# Designing an antibody Fv against a Streptomyces AbiEii toxin

The binder covers a mostly helical surface of AbiEii, a nucleotidyl transferase toxin from a Streptomyces type IV toxin-antitoxin system. Aspartates dot this patch, around an exposed tryptophan.

Target sequence: MNLTDLHRRLLADVLTVGGPYPLVLTGGYAVQAHGLVDRLSQDLDVATENPERMENIAATVRTGLVLSLEDVVGTKVRALADRGLARDLIDVRAAADRWSHAELETLGRRHARDTFDLDDLQARLTSIDWIDDAEFAAYGLDEESTAELRRWAQSWADDITERLHELEVDDDI

Starting Fv: VH: EVQLVESGGGLVQPGGSLRLSCAASGFTSDDDHMHWVRQAPGKGLEWVASISPKYGSTYYADSVKGRFTISADTSKNTAYLQMNSLRAEDTAVYYCARTDWDLIPALAYWGQGTLVTVSS VL: DIQMTQSPSSLSASVGDRVTITCRASQSIGVLLAWYQQKPGKAPKLLIYSVSRLQSGVPSRFSGSRSGTDFTLTISSLQPEDFATYYCQQSRNKLLTFGQGTKVEIK

Here is the predicted structure of the unmutated complex.
């Protein structure tokens, strides 16, 4: 793999990792991905003849792109737990096709300066019933998408409730 | 500095009407819901009605549905409770309250209340 | 409708006592449960939100807990200013409901 092939692969990887997500979610990713590619492009100016080393560099970059997207998703999960706004629900829902409930919680925990509390996340997910359909409609969600978002949030809240209840079993009489 | 001030209470005959007002000040957002909660003499708290001022959605307790109407004027930061067909059991102190969304919809702010007496 | 059943309706206690008040929801409300304190002639005051989170300015002797649909307010060492009526309230949905209240009186 030559330098031109590596740059083409890096661009394809940026688009593949970040491409399916809404612009507001991927904005922070795009900045981080650009910075990562620039740093590694400077290293590649030292030209290497070893194809195995070029493959190792490509694998390292792809790992870094995935971690950059995970950092953005984790930031969005933290915002959902801290604020619980309609935008926060919409943004995290966009990531839910790739990450499970537990994976999203783990990503949010990595971005907590303070203790990330599942009780806070559960409360915000359950609080979706306080957000009017009109507020989701202002973000362009139709009735079906809004109903799906509400089912998604409640399903996650129920999952958290079941897991917290199981942790409390030894305390029950 | 956050304040809620109720007004419009008084004495009214059964079947009569009153309009309560709740003036809000010191709030920087209209995303929070406004609520009316009443307390009959010597009794507990009873939720009456709520409104989302930004979107106008309204909710009522069964005991007042069809008789009371909650509304808001966002330009004045004021919520209203129009009470029609009043009954003796509507006698209570009426509190205005507001959620603080940072507190995961708890009623963080309360006014001092206005007394409504429904008596022949 | 979500019904909140609060107990006891009243209790007598001495300064320094540990006081426990319970509230049961008729269905799951998650952690969307608040506690209020009300003194005679005054508006209610928020003490605790989301089961266990203390409102700013509330002393640490107040605590809240949950087991399933059973919720508990605890005052670890009762003080003279704590003699009041306490209410739980669910905010799981916009049809809010309060418990019946618990009056805490000086023994």
């Amino acid at each position: 793999m030559n330098l031109t092939d590596l740059h083409r692969r890096l661009l394809a990887d940026v688009l593949t990792v970040g491409g399916p997500y809404p612009l507001v979610l991927t904005g922070g990713y795009a900045v981080q991905a650009h910075g990562l590619v620039d740093r590694l492009s400077q290293d590649l100016d030292v030209a290497t003849e070893n194809p195995e080393r070029m493959e190792n560099i490509a694998a390292t970059v792809r790992t870094g792109l995935v971690l950059s997207l995970e950092d953005v998703v984790g930031t969005k999960v933290r915002a959902l737990a801290d604020r619980g706004l309609a935008r926060d629900l919409i943004d995290v829902r966009a990531a839910a096709d790739r990450w499970s409930h537990a994976e999203l919680e783990t990503l949010g925990r990595r971005h907590a300066r303070d203790t990330f509390d599942l009780d806070d996340l559960q409360a915000r997910l359950t609080s979706i019933d306080w957000i009017d359909d009109a507020e989701f409609a202002a973000y362009g969600l139709d009735e079906e998408s809004t109903a799906e978002l509400r089912r998604w949030a409640q399903s996650w809240a129920d999952d958290i409730t079941e897991r917290l209840h199981e942790l409390e079993v030894d305390d029950d009489i | 500095e956050v304040q809620l001030v109720e007004s419009g209470g008084g004495l009214v005959q059964p079947g009569g009407s009153l309009r309560l007002s709740c003036a809000a000040s010191g709030f920087t957002s209209d995303d929070d819901h406004m609520h009316w909660v009443r307390q009959a003499p010597g009794k507990g708290l009873e939720w009456v009605a709520s409104i989302s001022p930004k979107y106008g959605s309204t909710y009522y307790a069964d005991s007042v549905k069809g008789r009371f109407t909650i509304s808001a004027d966002t330009s004045k930061n004021t919520a209203y409770l129009q009470m029609n067909s009043l009954r003796a059991e509507d006698t209570a102190v009426y509190y205005c309250a507001r959620t603080d969304w940072d507190l995961i919809p708890a009623l963080a702010y309360w006014g001092q209340g206005t007394l409504v007496t429904v008596s022949s | 409708d979500i019904q909140m059943t609060q107990s006891p309706s009243s209790l007598s206690a001495s300064v320094g006592d540990r006081v426990t008040i319970t509230c049961r929801a008729s269905q799951s409300i998650g952690v969307l449960l608040a506690w209020y304190q009300q003194k005679p002639g005054k508006a209610p005051k928020l003490l605790i939100y989301s089961v266990s989170r203390l409102q700013s300015g509330v002393p640490s002797r107040f605590s809240g807990s949950r087991s399933g649909t059973d919720f508990t307010l605890t005052i670890s060492s009762l003080q003279p200013e704590d003699f009041a009526t306490y209410y739980c309230q669910q905010s799981r949905n916009k049809l809010l409901t309060f418990g019946q209240g618990t009056k805490v009186e000086i023994k």

H: and L: mark the binder's heavy and light chains, and unprefixed residues are the target's. Numbering is sequential along each chain. All structures and binding changes here are computed, with nothing measured at the bench.

Initially, H:H33, H:H35, H:T99, H:W101, H:P105 and light-chain CDR3 enclose W130. Each design modifies the running best and is compared with it; only predicted improvements carry forward.

## Design 1: L:L32->Y/L:R53->E

Problem: Is binding impaired by L:L32->Y/L:R53->E?

Solution: Yes, severely, in the prediction. L:L32 originally rests against A123, T126 and S127, while L:R53 forms salt bridges with D117 and D120. The variant cannot be placed reliably. Glutamate may repel those aspartates, and tyrosine may crowd the helix.

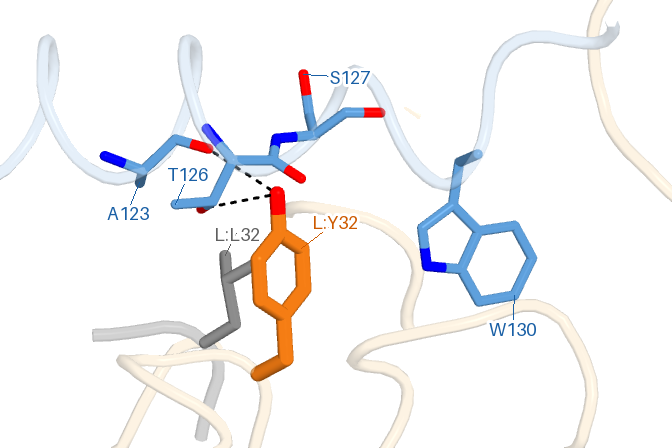
L:L32->Y near A123, T126, S127 and W130, with the old side chain gray, the new orange and the target blue. The close-ups each come from a single predicted structure, whose polar contacts are dashed; a bond that most other predictions lack is treated as absent in the text.

## Design 2: L:S91->N

Problem: How would binding shift with L:S91->N?

Solution: It is predicted to strengthen, giving a new running best. Both residues touch W130 and hydrogen-bond to it through their backbone. Elsewhere, H:I104 loses R124 and H:P105 loses S127, so the contacts leave the gain unexplained.

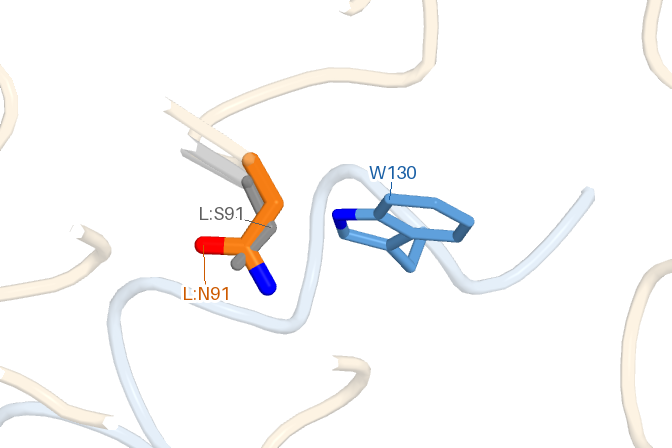
L:S91->N beside W130.

## Design 3: H:Y55->F

Problem: Can you tell whether H:Y55->F damages the interface?

Solution: No damage is expected; binding likely holds. Either ring lies against A134 and E135, suggesting that the hydroxyl adds little. Tyrosine stays.

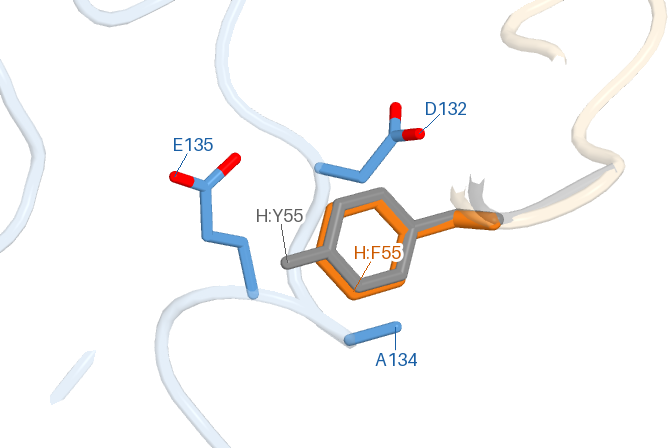
H:Y55->F near D132, A134 and E135.

## Design 4: H:S52->N/H:I104->F

Problem: Does H:S52->N/H:I104->F strengthen or weaken the complex?

Solution: The pair is predicted to strengthen it and joins the running best. H:S52 only grazes D132 at this stage, whereas the longer asparagine hydrogen-bonds to it. H:I104 contacts A123, and phenylalanine's broad ring extends that to D120 and R124. Either could account for the gain.

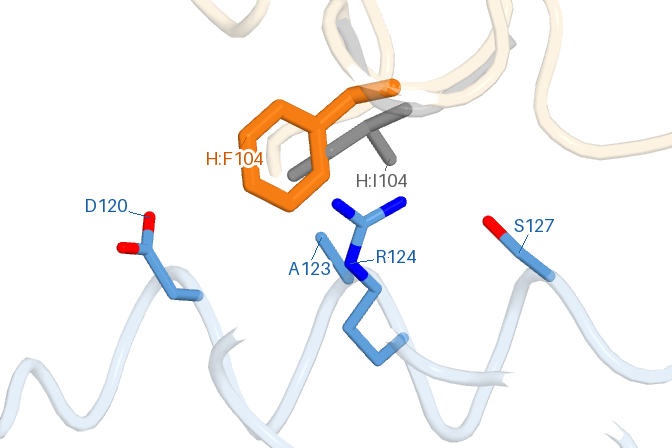
H:I104->F near D120, A123, R124 and S127.

## Design 5: H:H35->R/H:F104->N/L:N91->S/L:N93->Q

Problem: Does binding suffer from H:H35->R/H:F104->N/L:N91->S/L:N93->Q?

Solution: Yes, predicted binding drops sharply, and no dependable pose emerges. Arginine may be too long for H:H35's place against W130, and asparagine lacks the ring covering D120, A123 and R124. L:N91->S undoes an earlier gain, while L:N93 only brushes D129 and W130 beforehand. The blame cannot be apportioned.

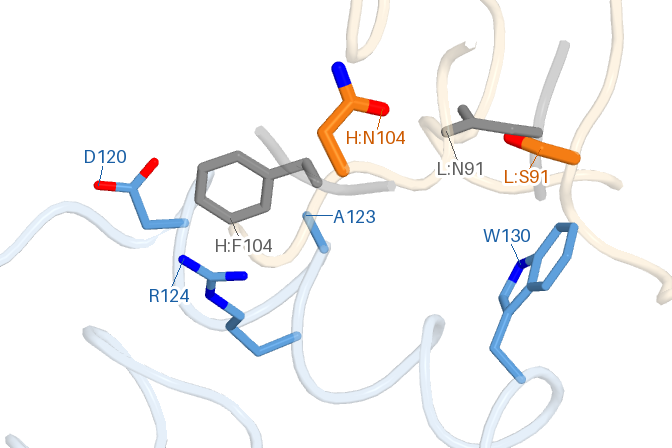
H:F104->N/L:N91->S with D120, A123, R124 and W130.

## Design 6: H:Y55->E/L:R92->L/L:K94->R/L:L96->F

Problem: How would binding respond to H:Y55->E/L:R92->L/L:K94->R/L:L96->F?

Solution: It would likely weaken greatly. H:E55 loses A134 and brings negative charge close to E135. L:L92 keeps T126 but gives up the D129 salt bridge and Q154 hydrogen bond. L:R94 retains the D132 salt bridge and adds a hydrogen bond to the D129 backbone, and L:F96 still meets W130. A poorer charge match is one plausible cause.

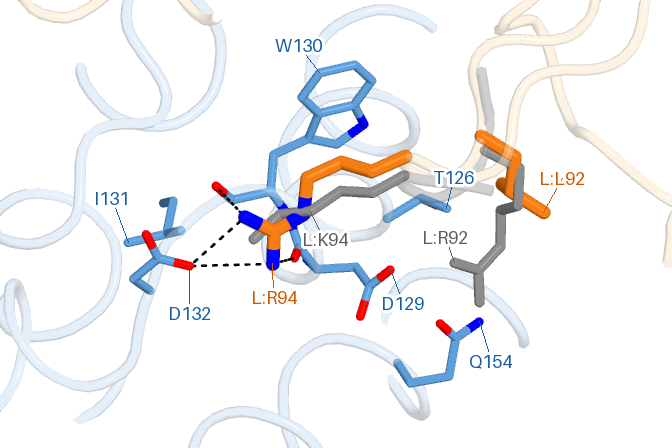
L:K94->R/L:R92->L near T126, D129, W130, D132 and Q154.

## Design 7: H:W101->Y

Problem: Would you say H:W101->Y harms the interface?

Solution: Yes, binding likely suffers. Tryptophan contacts G84, S127, W130 and I131 and hydrogen-bonds to the R83 backbone. Tyrosine bonds to the G84 backbone instead and loses W130 and I131, although the binder's backbone still bonds to R124. The larger indole apparently spans this site better.

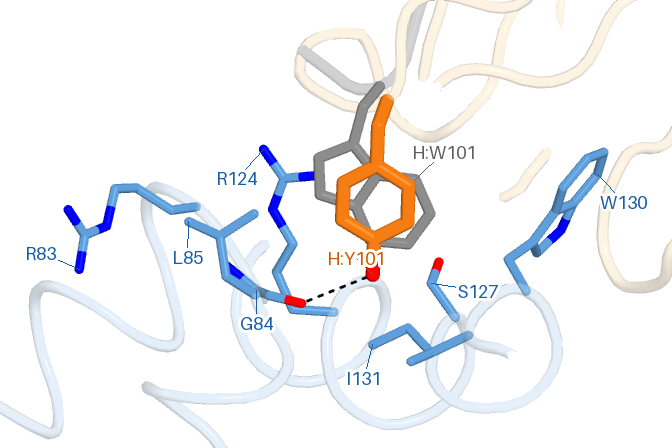
H:W101->Y among R83, G84, R124, S127, W130 and I131.

## Design 8: H:N52->E/H:F104->G

Problem: Is the complex stronger or weaker with H:N52->E/H:F104->G?

Solution: Weaker, as modelled. Glutamate replaces a hydrogen bond to D132 with a like charge. Glycine abandons D120 and A123 and scarcely reaches R124. Nearby, H:T99 loses W130, and H:W101 trades its packing against G84 and I131 for a hydrogen bond to the G84 backbone. Repulsion and lost packing may both contribute.

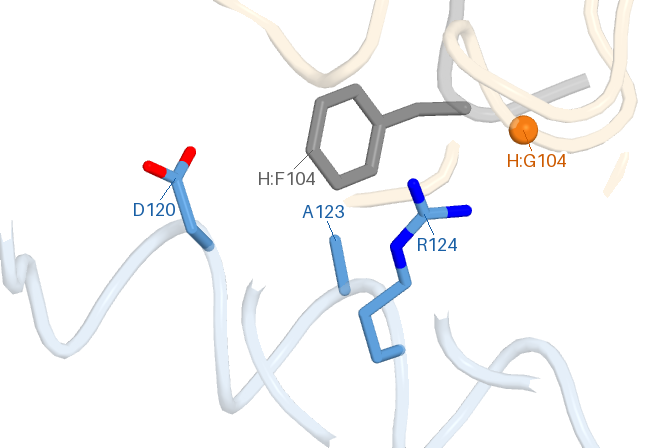
H:F104->G beside D120, A123 and R124.

## Design 9: H:P105->L

Problem: Is binding impaired by H:P105->L?

Solution: No, it is predicted to be preserved. Leucine, also nonpolar, takes over the contact with W130, so proline's rigid ring seems dispensable. The running best is unchanged.

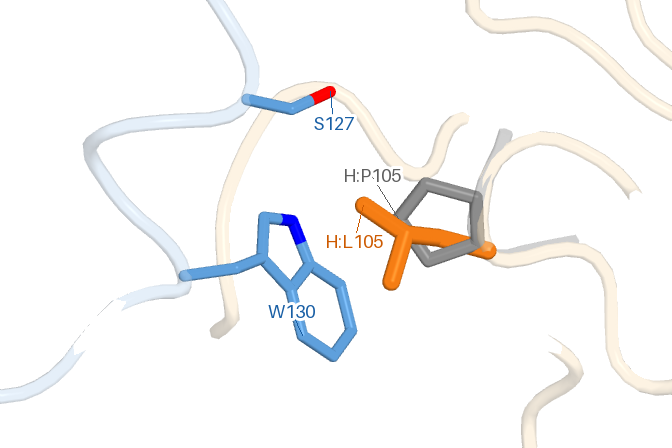
H:P105->L near S127 and W130.

## Design 10: L:G30->Y/L:R92->K

Problem: How would binding shift with L:G30->Y/L:R92->K?

Solution: It would probably not shift, so neither is kept. Where glycine just skims Q122, tyrosine contacts Q122, T126, A157 and D158 and hydrogen-bonds to Q154 and D158. Lysine keeps the D129 salt bridge but loses T126 and Q154. The added contacts bring no net predicted benefit.

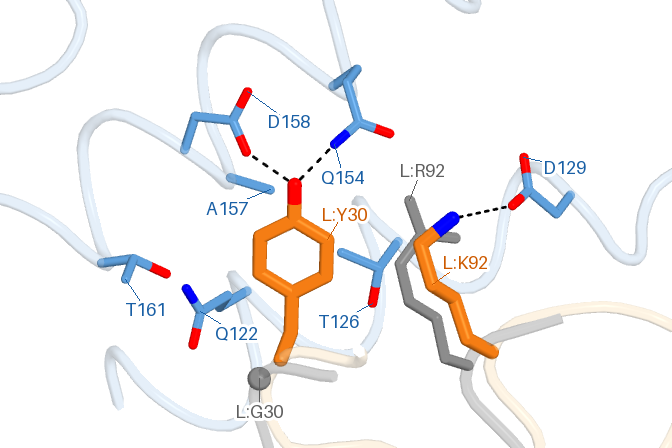
L:G30->Y/L:R92->K near Q122, T126, D129, Q154, A157 and D158.

## Design 11: H:D102->P/H:F104->G/H:P105->V/L:K94->R

Problem: Can you tell whether H:D102->P/H:F104->G/H:P105->V/L:K94->R damages the interface?

Solution: Yes, binding likely suffers badly. Glycine again gives up the ring's coverage of D120, A123 and R124. H:P102 gains a backbone hydrogen bond to R124, while H:V105 and L:R94 keep their predecessors' contacts. However, H:T99 loses W130 and H:W101 loses S127, suggesting that the combination unsettles heavy-chain CDR3.

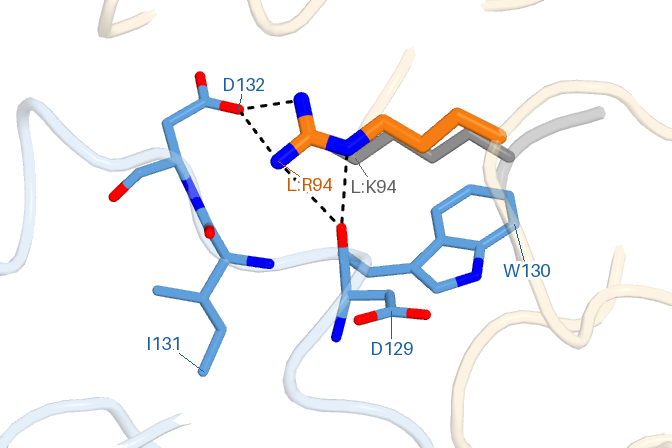
L:K94->R near D129, W130, I131 and D132.

## Design 12: L:N93->W

Problem: Does L:N93->W strengthen or weaken the complex?

Solution: Neither, by prediction, and asparagine stays. Tryptophan turns a glancing contact with D129 into a firmer one, and L:R92 gains a hydrogen bond to the T126 backbone. The position seems peripheral enough to accept bulk without benefiting.

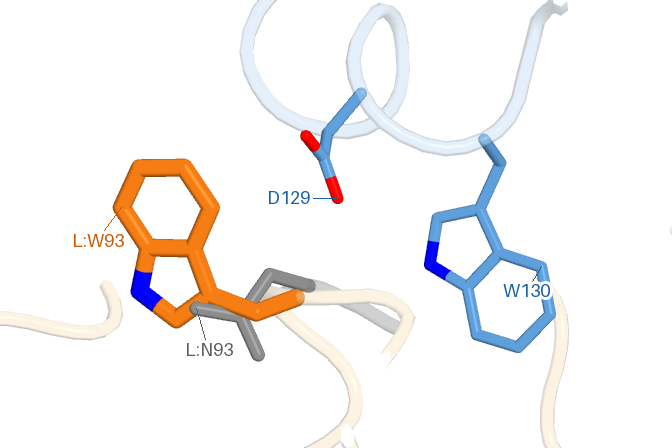
L:N93->W beside D129 and W130.

## Design 13: H:S57->E/H:F104->N/H:P105->V/L:R53->Y

Problem: Is binding hurt by H:S57->E/H:F104->N/H:P105->V/L:R53->Y?

Solution: Yes, the prediction is far poorer, and the binder's placement is uncertain. Glutamate replaces a serine that hydrogen-bonds to D132, inviting repulsion, and tyrosine cannot reproduce the salt bridges to D117 and D120. The ring against A123 also goes, and valine replaces the proline beside W130. No single cause is isolated.

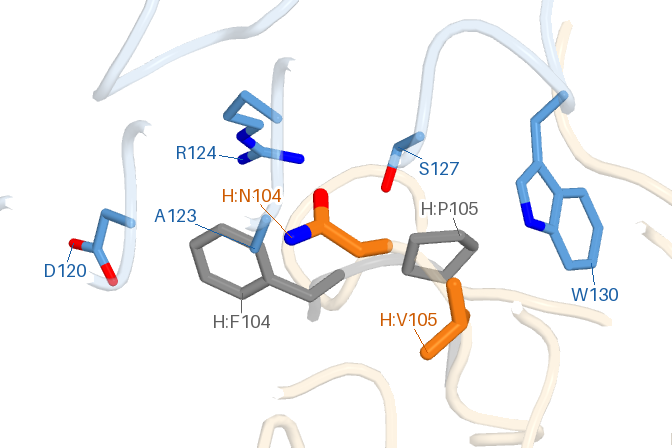
H:F104->N/H:P105->V laid onto the earlier design's pose, near D120, A123, R124, S127 and W130.

## Design 14: H:D31->K/H:P105->Q/L:G30->Y/L:N93->S

Problem: What would H:D31->K/H:P105->Q/L:G30->Y/L:N93->S do to binding?

Solution: They would probably strengthen it, and all enter the running best. H:K31 reaches L85, where aspartate makes no stable contact, and its charge may better suit this acidic target. H:Q105 keeps W130 and adds a hydrogen bond to S127. L:Y30 lies against Q122 and T126 and hydrogen-bonds to Q154, while L:S93 only brushes W130.

Neighbors adjust too: L:V31 moves from A123 to D119, L:L32 loses T126, and L:K94 exchanges its D132 salt bridge for contact with D129. The credit belongs to the set.

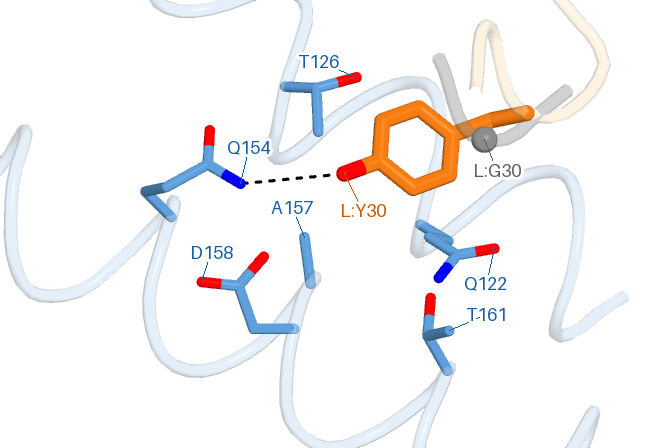
L:G30->Y near Q122, T126, Q154, A157 and D158.

## Design 15: L:R92->K

Problem: Would you say L:R92->K damages the interface?

Solution: No, binding likely holds, and arginine stays. Lysine loses the D129 salt bridge and Q154 hydrogen bond and only skims T126 and W130. Those interactions therefore seem dispensable here, cautioning against blaming design 6 on their loss alone.

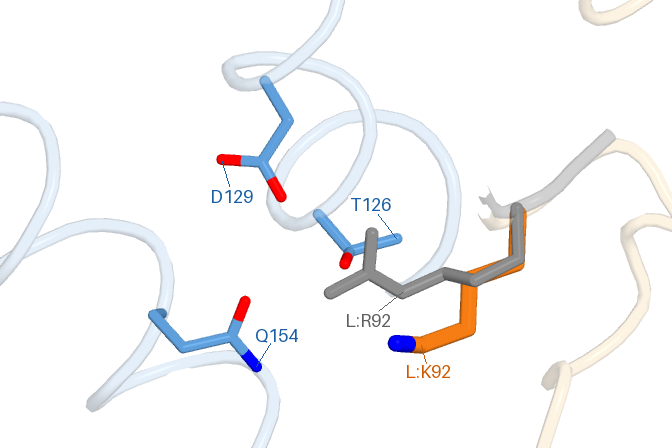
L:R92->K near T126, D129 and Q154.

## What this target wants from a binder

Design 14 is the overall best, with a confidently modelled interface and much better predicted binding than the start. It carries H:D31->K/H:S52->N/H:I104->F/H:P105->Q/L:G30->Y/L:S91->N/L:N93->S.

Its sequence: VH: EVQLVESGGGLVQPGGSLRLSCAASGFTSDKDHMHWVRQAPGKGLEWVASINPKYGSTYYADSVKGRFTISADTSKNTAYLQMNSLRAEDTAVYYCARTDWDLFQALAYWGQGTLVTVSS VL: DIQMTQSPSSLSASVGDRVTITCRASQSIYVLLAWYQQKPGKAPKLLIYSVSRLQSGVPSRFSGSRSGTDFTLTISSLQPEDFATYYCQQNRSKLLTFGQGTKVEIK

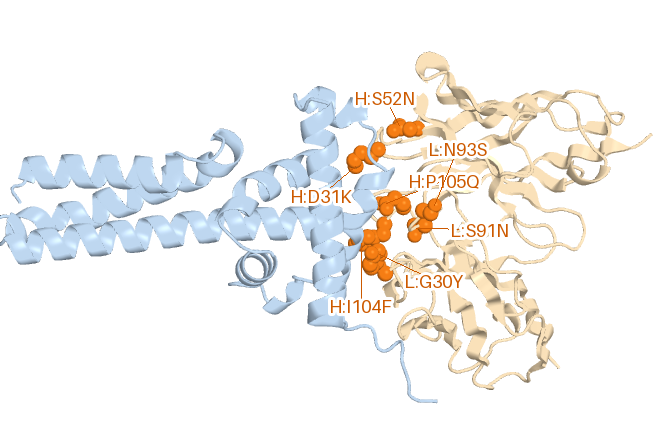
The whole final complex, with the target pale blue, the binder pale orange and side chains that differ from the start as orange spheres.

The predictions favor enclosing W130 with H:H33, H:H35, H:T99, H:W101, H:Q105 and L:L96. Single substitutions support tryptophan over tyrosine at H:101 and asparagine over serine at L:91. Combined ones point to a large hydrophobic side chain at H:104, neutral hydrogen-bond donors at H:52 and H:57 facing D132, and arginine at L:53 facing D117 and D120. H:K31, H:Q105 and L:Y30 are favored as part of a group.

There is latitude elsewhere: H:55 accepts tyrosine or phenylalanine, H:105 proline, leucine or glutamine, L:92 arginine or lysine, and L:93 small or large residues.

The predictions discourage glutamate facing D117, D120, D132 or E135, and glycine or asparagine at H:104. Each appears only alongside other substitutions, but every design containing one is predicted to bind more weakly.